Side-chain changes in a minibinder against a PIN family toxin

The target was a putative PIN family toxin component of a toxin-antitoxin system from Flavobacterium sp.: MQNLIMQRSSYVLDTNIWISAIISNSFYDLAKIILDHNLKIFICPEMILELEDVLKRSKFKKYLKNTIPFYISEIQKICILEFSETKYNEAPDKDDNYLYDICIETKSILVTGDKLLLTYISNPLVITISRNDFFKLISRL

The starting binder had 65 residues: MSKKVKKAIKEFKKLQPFASKKMEKLFKKFLKISETEELLYVAIQFLVRLLEKRGRRLRRRRRRR

All structures and changes in binding described here came from computation, not experiment. The binder's second and third helices lay over a largely nonpolar target patch formed by I43, P45, I48, L49, L81 and F83, and reached toward P69 and I72. Charged target residues, including E46, E52, K56, E82 and E85, lined the rim. Each design added mutations to the incumbent, the best binder so far, and was compared with it.

The first design, F30Y/R62A, gave a large predicted loss. Binder F30, in the second helix, had rested against target P45, I48 and L49. The tyrosine added a hydrogen bond to the P45 backbone but lost contact with I48, while position 62 had no lasting target contact in either form. These small changes did not readily explain so large a loss.

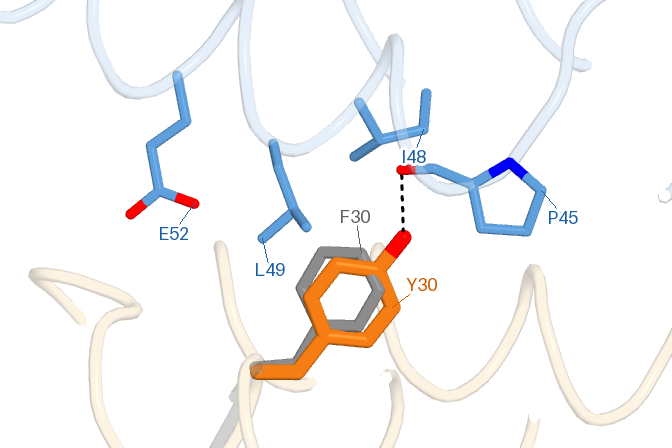
Binder F30Y near target P45, I48, L49 and E52, with the old side chain gray, the new one orange and target residues blue. Throughout, dashed lines are the polar contacts of just the one model drawn; the text goes by what most predictions agree on, which may be fewer bonds.

L26W/F46H was far inferior by the score, and could not be placed reliably on the target. Binder L26 had touched target P45, E46 and F83, and binder F46, in the third helix, had nestled among I43, C44, P45, I48, Q76 and L81. Tryptophan may have been too bulky, or histidine too polar for that greasy surface.

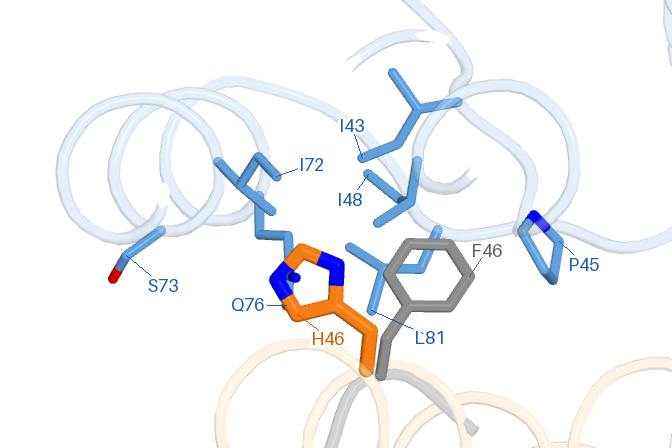
F46H laid onto the earlier pose, with target I43, P45, I48, Q76 and L81.

With I33L/L39N/L50K, predicted binding was much weaker and the binding mode uncertain. Binder I33 had touched target L49; L39 had met E52, I68 and P69; and L50 had covered P45, L81, E82 and F83. Replacing the leucines with an amide and a charge plausibly spoiled nonpolar packing.

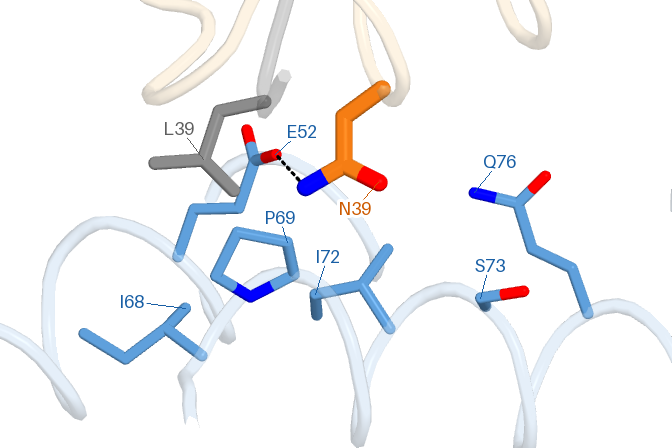
L39N near target E52, I68, P69 and I72.

K22F/F30Y was predicted to be very harmful, and yielded no dependable complex. Binder K22 had formed a salt bridge with target E46 and a hydrogen bond to the S84 backbone. Phenylalanine can do neither, although its effect could not be separated from that of the tyrosine.

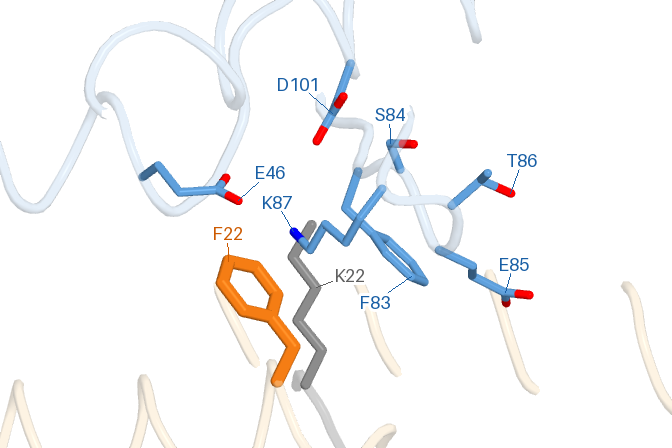
K22F near target E46, F83, S84 and K87.

K29Y/E38N also brought a large predicted loss, with no trustworthy structure. Binder K29 had leaned on target L49, and E38 on P69. Such modest contacts did not explain the result.

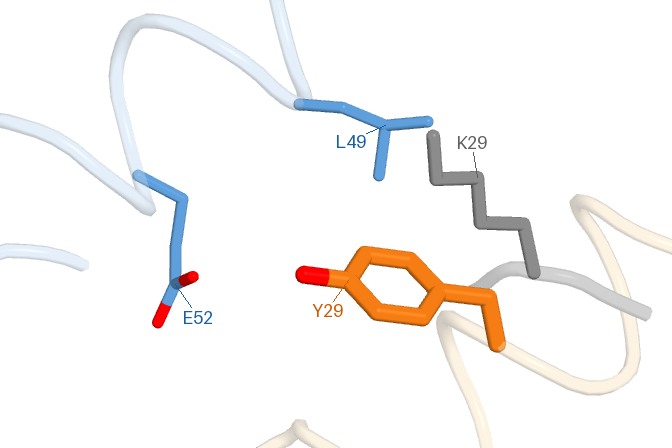
K29Y beside target L49 and E52.

Predicted binding was weaker for S20D/R57I. Binder S20, in a loop, had hydrogen-bonded to target E85, and R57 had paired with E82. The aspartate only grazed F83 and E85, and the isoleucine made no lasting contact. Adding a negative charge and removing a positive one probably suited this acidic edge poorly.

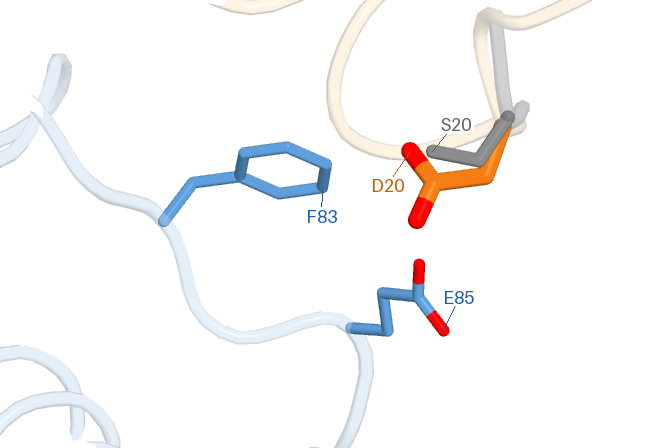
S20D beside target F83 and E85.

E38D/R49Q/K53F was inferior by the score. Binder D38 still touched target P69, but Q49 lost the arginine's hydrogen bond to Q76, keeping only its contact with L81. The phenylalanine gave up both the lysine's salt bridge to target E82 and its hydrogen bond to the L81 backbone. The missing polar links were the likely cost.

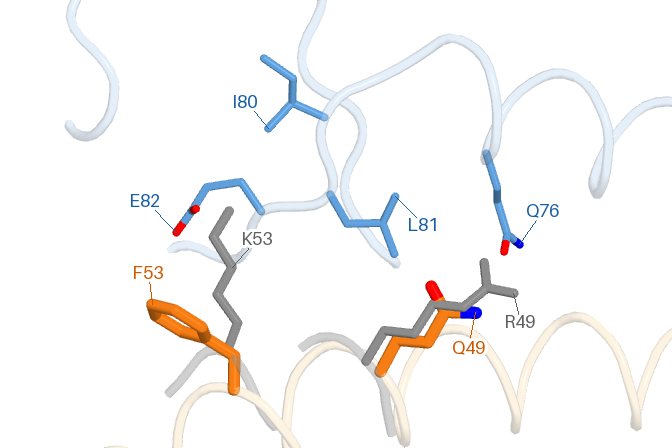
R49Q and K53F with target Q76, I80, L81 and E82.

For M23N/L26I/F30Y, predicted binding was far weaker, and the binder's position was unresolved. The original side chains had formed a nonpolar strip running from target F83 to L49. Polar asparagine may have been a poor substitute for methionine against F83, but no mutation was isolated.

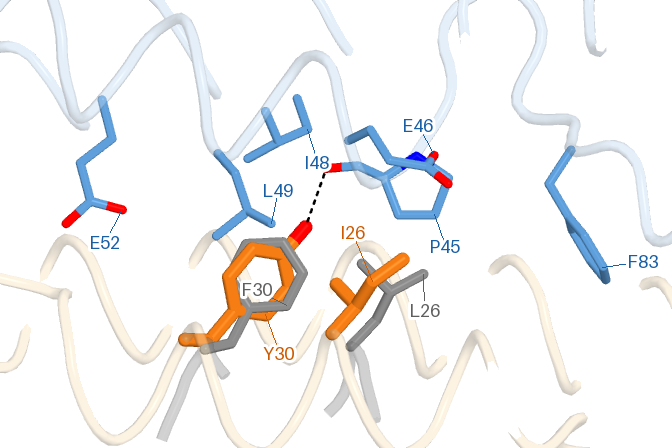
L26I and F30Y near target P45, E46, I48, L49 and F83.

F46K/R57H produced a large predicted loss and no credible complex. Lysine put a charge where the binder's ring had met target I43, I48 and L81, and burying an unpaired charge is usually costly. Histidine, shorter than arginine and mostly neutral, was also less suited to pairing with target E82.

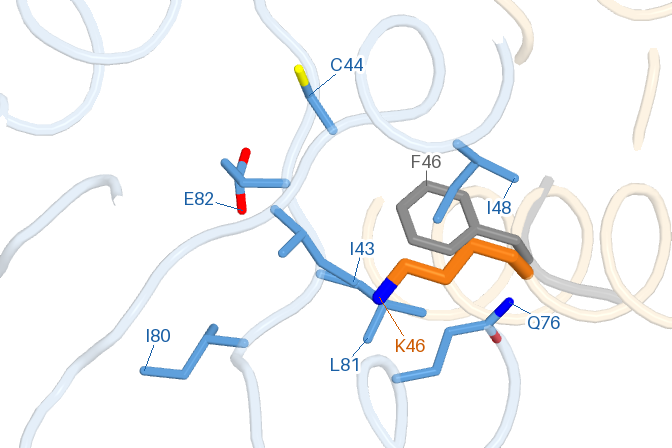
F46K laid onto the earlier pose, with target I43, C44, I48, Q76 and L81.

E38V/R54I/R57A was predicted to be harmless, roughly tying the incumbent without replacing it. Binder V38 kept the contact with target P69, while the arginines' salt bridges to E85 and E82 disappeared. Exposed salt bridges often contribute little because water competes for the charges, though the valine could also have offset a loss.

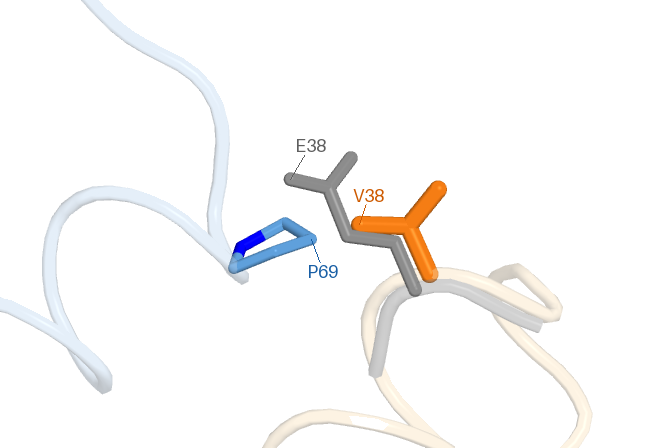
E38V beside target P69.

K22V/L39I/L50F was far inferior by the score, with no reliable placement. Valine removed the charge that had paired with target E46. The other mutations stayed nonpolar but changed shape, adding an early branch near target I68 and P69 and a rigid ring near P45 and F83. Any of them could have disturbed the fit.

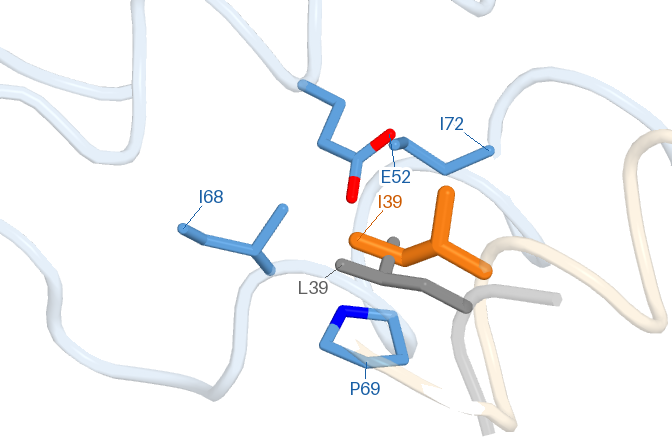
L39I near target E52, I68, P69 and I72.

L26I/L39Y gave a predicted gain and became the incumbent. Binder I26 kept the leucine's contacts with target P45, E46 and F83. Y39 traded I68 and P69 for I48 and I72, stayed against E52, and hydrogen-bonded to the I48 backbone. A ring that covered nonpolar surface while anchoring its hydroxyl was the likelier source of the gain, although it was not tested alone.

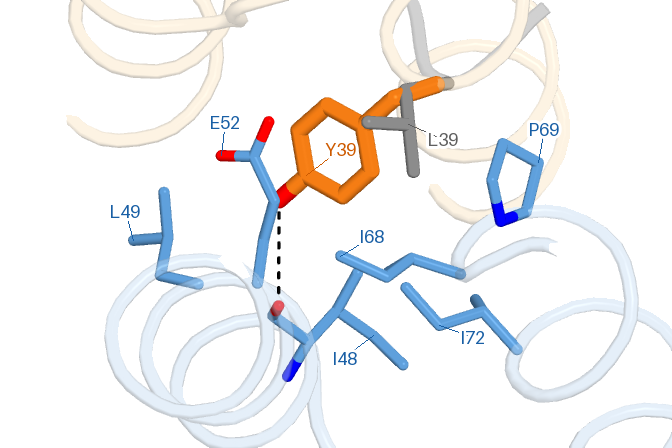
L39Y among target I48, E52, I68, P69 and I72.

On this new background, K22R/F30A/E35Y was predicted to be very harmful, leaving the binding mode in doubt. Arginine kept the positive charge suited to target E46, but alanine removed the ring that had covered P45, I48 and L49, probably leaving a gap. The binder's loop residue E35, which had lain by target E52 and K56, also became bulkier.

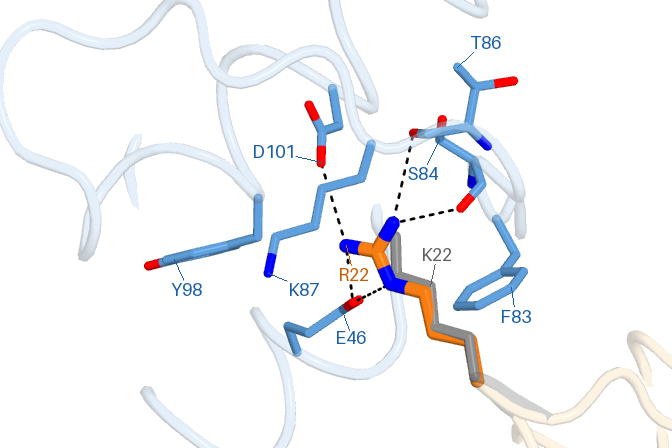
K22R near target E46, F83, S84, K87 and D101.

With E35A/Y39F/L50Q, predicted binding was much weaker, and the binder adopted a different pose. Binder A35 moved to target S73 and Q76, F39 lay against I48, Q76 and L81, and Q50 had no lasting contact. Losing the tyrosine hydroxyl and the nonpolar leucine may have released the original arrangement.

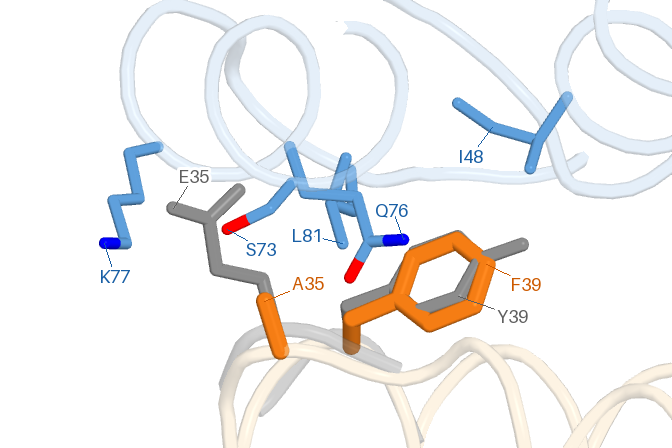
Y39F and E35A near target I48, S73, Q76 and L81, with the old binder laid onto the new pose.

E38L/K53F led to a large predicted loss. Binder L38 still touched target P69, whereas F53 again lost the lysine's bonds to L81 and E82 and gained nothing. Both designs containing K53F had now fared worse, suggesting that this spot favored a positive hydrogen-bond donor.

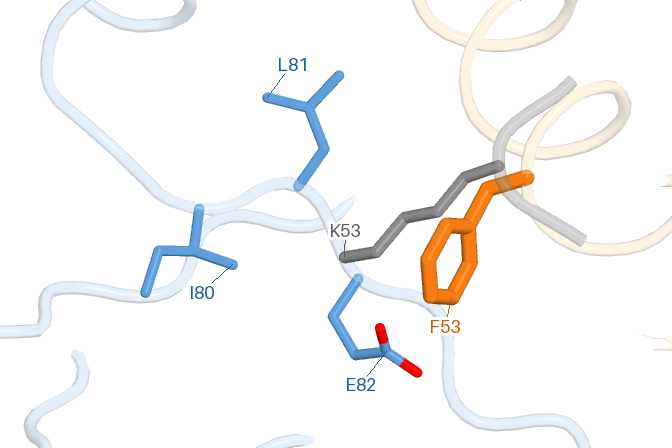
K53F beside target I80, L81 and E82.

I26T/V42A was far inferior by the score, and its structure was unreliable. Binder I26 had filled space against target P45, E46 and F83, and V42 against I72 and S73. Both replacements were smaller, and threonine more polar, so packing probably suffered.

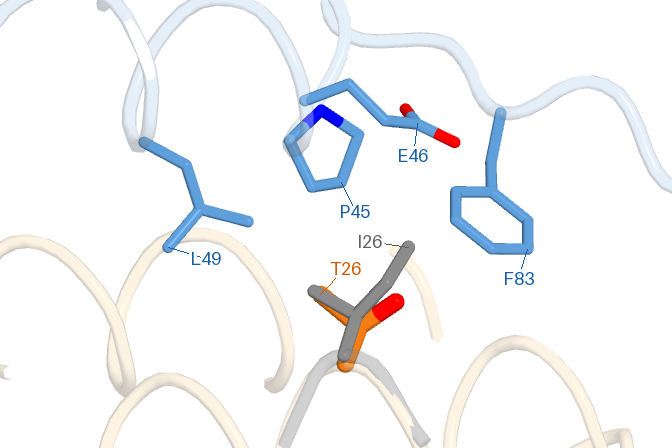
I26T near target P45, E46, L49 and F83.

Predicted binding was weaker with E38I/Y39E. Binder I38 kept the contact with target P69. E39 gained a salt bridge to target K56, but sat near the like charge of E52 and lost the tyrosine's contacts with I48 and I72. The new ion pair apparently did not repay those costs.

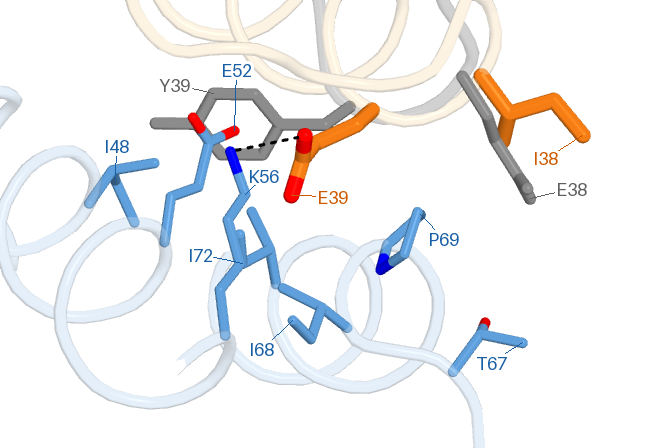
Y39E and E38I with target I48, E52, K56, P69 and I72.

K6R/F30Y/I33T was superior by the score and became the incumbent. Position 6, in the binder's first helix, made no lasting target contact before or after. Y30 hydrogen-bonded to the target P45 backbone, this time keeping both I48 and L49. Binder I33 had only brushed target E52, whereas T33 made a backbone hydrogen bond to K56. Binder E35 also gained a salt bridge to target K61, and Y39 reached P69. Since F30Y had appeared in earlier losses, its value may have depended on the surrounding mutations.

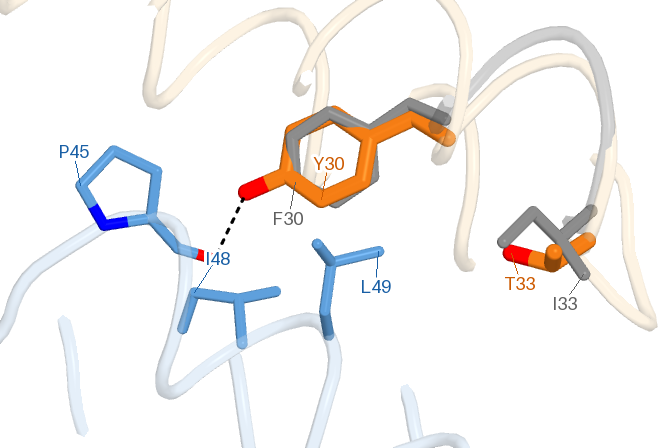
F30Y and I33T with target P45, I48 and L49.

This design, carrying K6R/L26I/F30Y/I33T/L39Y, was the best overall, with a confidently modelled interface and much stronger predicted binding than the start: MSKKVRKAIKEFKKLQPFASKKMEKIFKKYLKTSETEEYLYVAIQFLVRLLEKRGRRLRRRRRRR

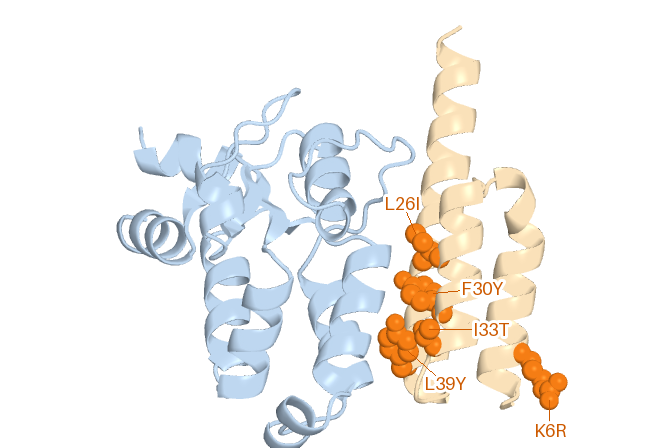
The final complex, with the target pale blue, the binder pale orange and side chains that differ from the start as orange spheres.

The predictions favored a closely fitted nonpolar core, with binder I26, F46 and L50 over target P45, I48, L81 and F83, and M23 and V42 on its flanks. They favored tyrosine at binder position 39, bonded to the target I48 backbone, and an aromatic ring at 30, where tyrosine succeeded only alongside T33, R6 and the I26/Y39 background. At the rim they favored keeping binder K22 against target E46, and K53 against L81 and E82. Binder R54 and R57 appeared more dispensable, and position 38 kept its contact with target P69 through varied side chains. Because mutations always came in groups, these preferences remained inferences. The changes the predictions argued against were charged or strongly polar residues at 39, 46 and 50, much smaller or bulkier side chains in the core, and the loss of either rim lysine.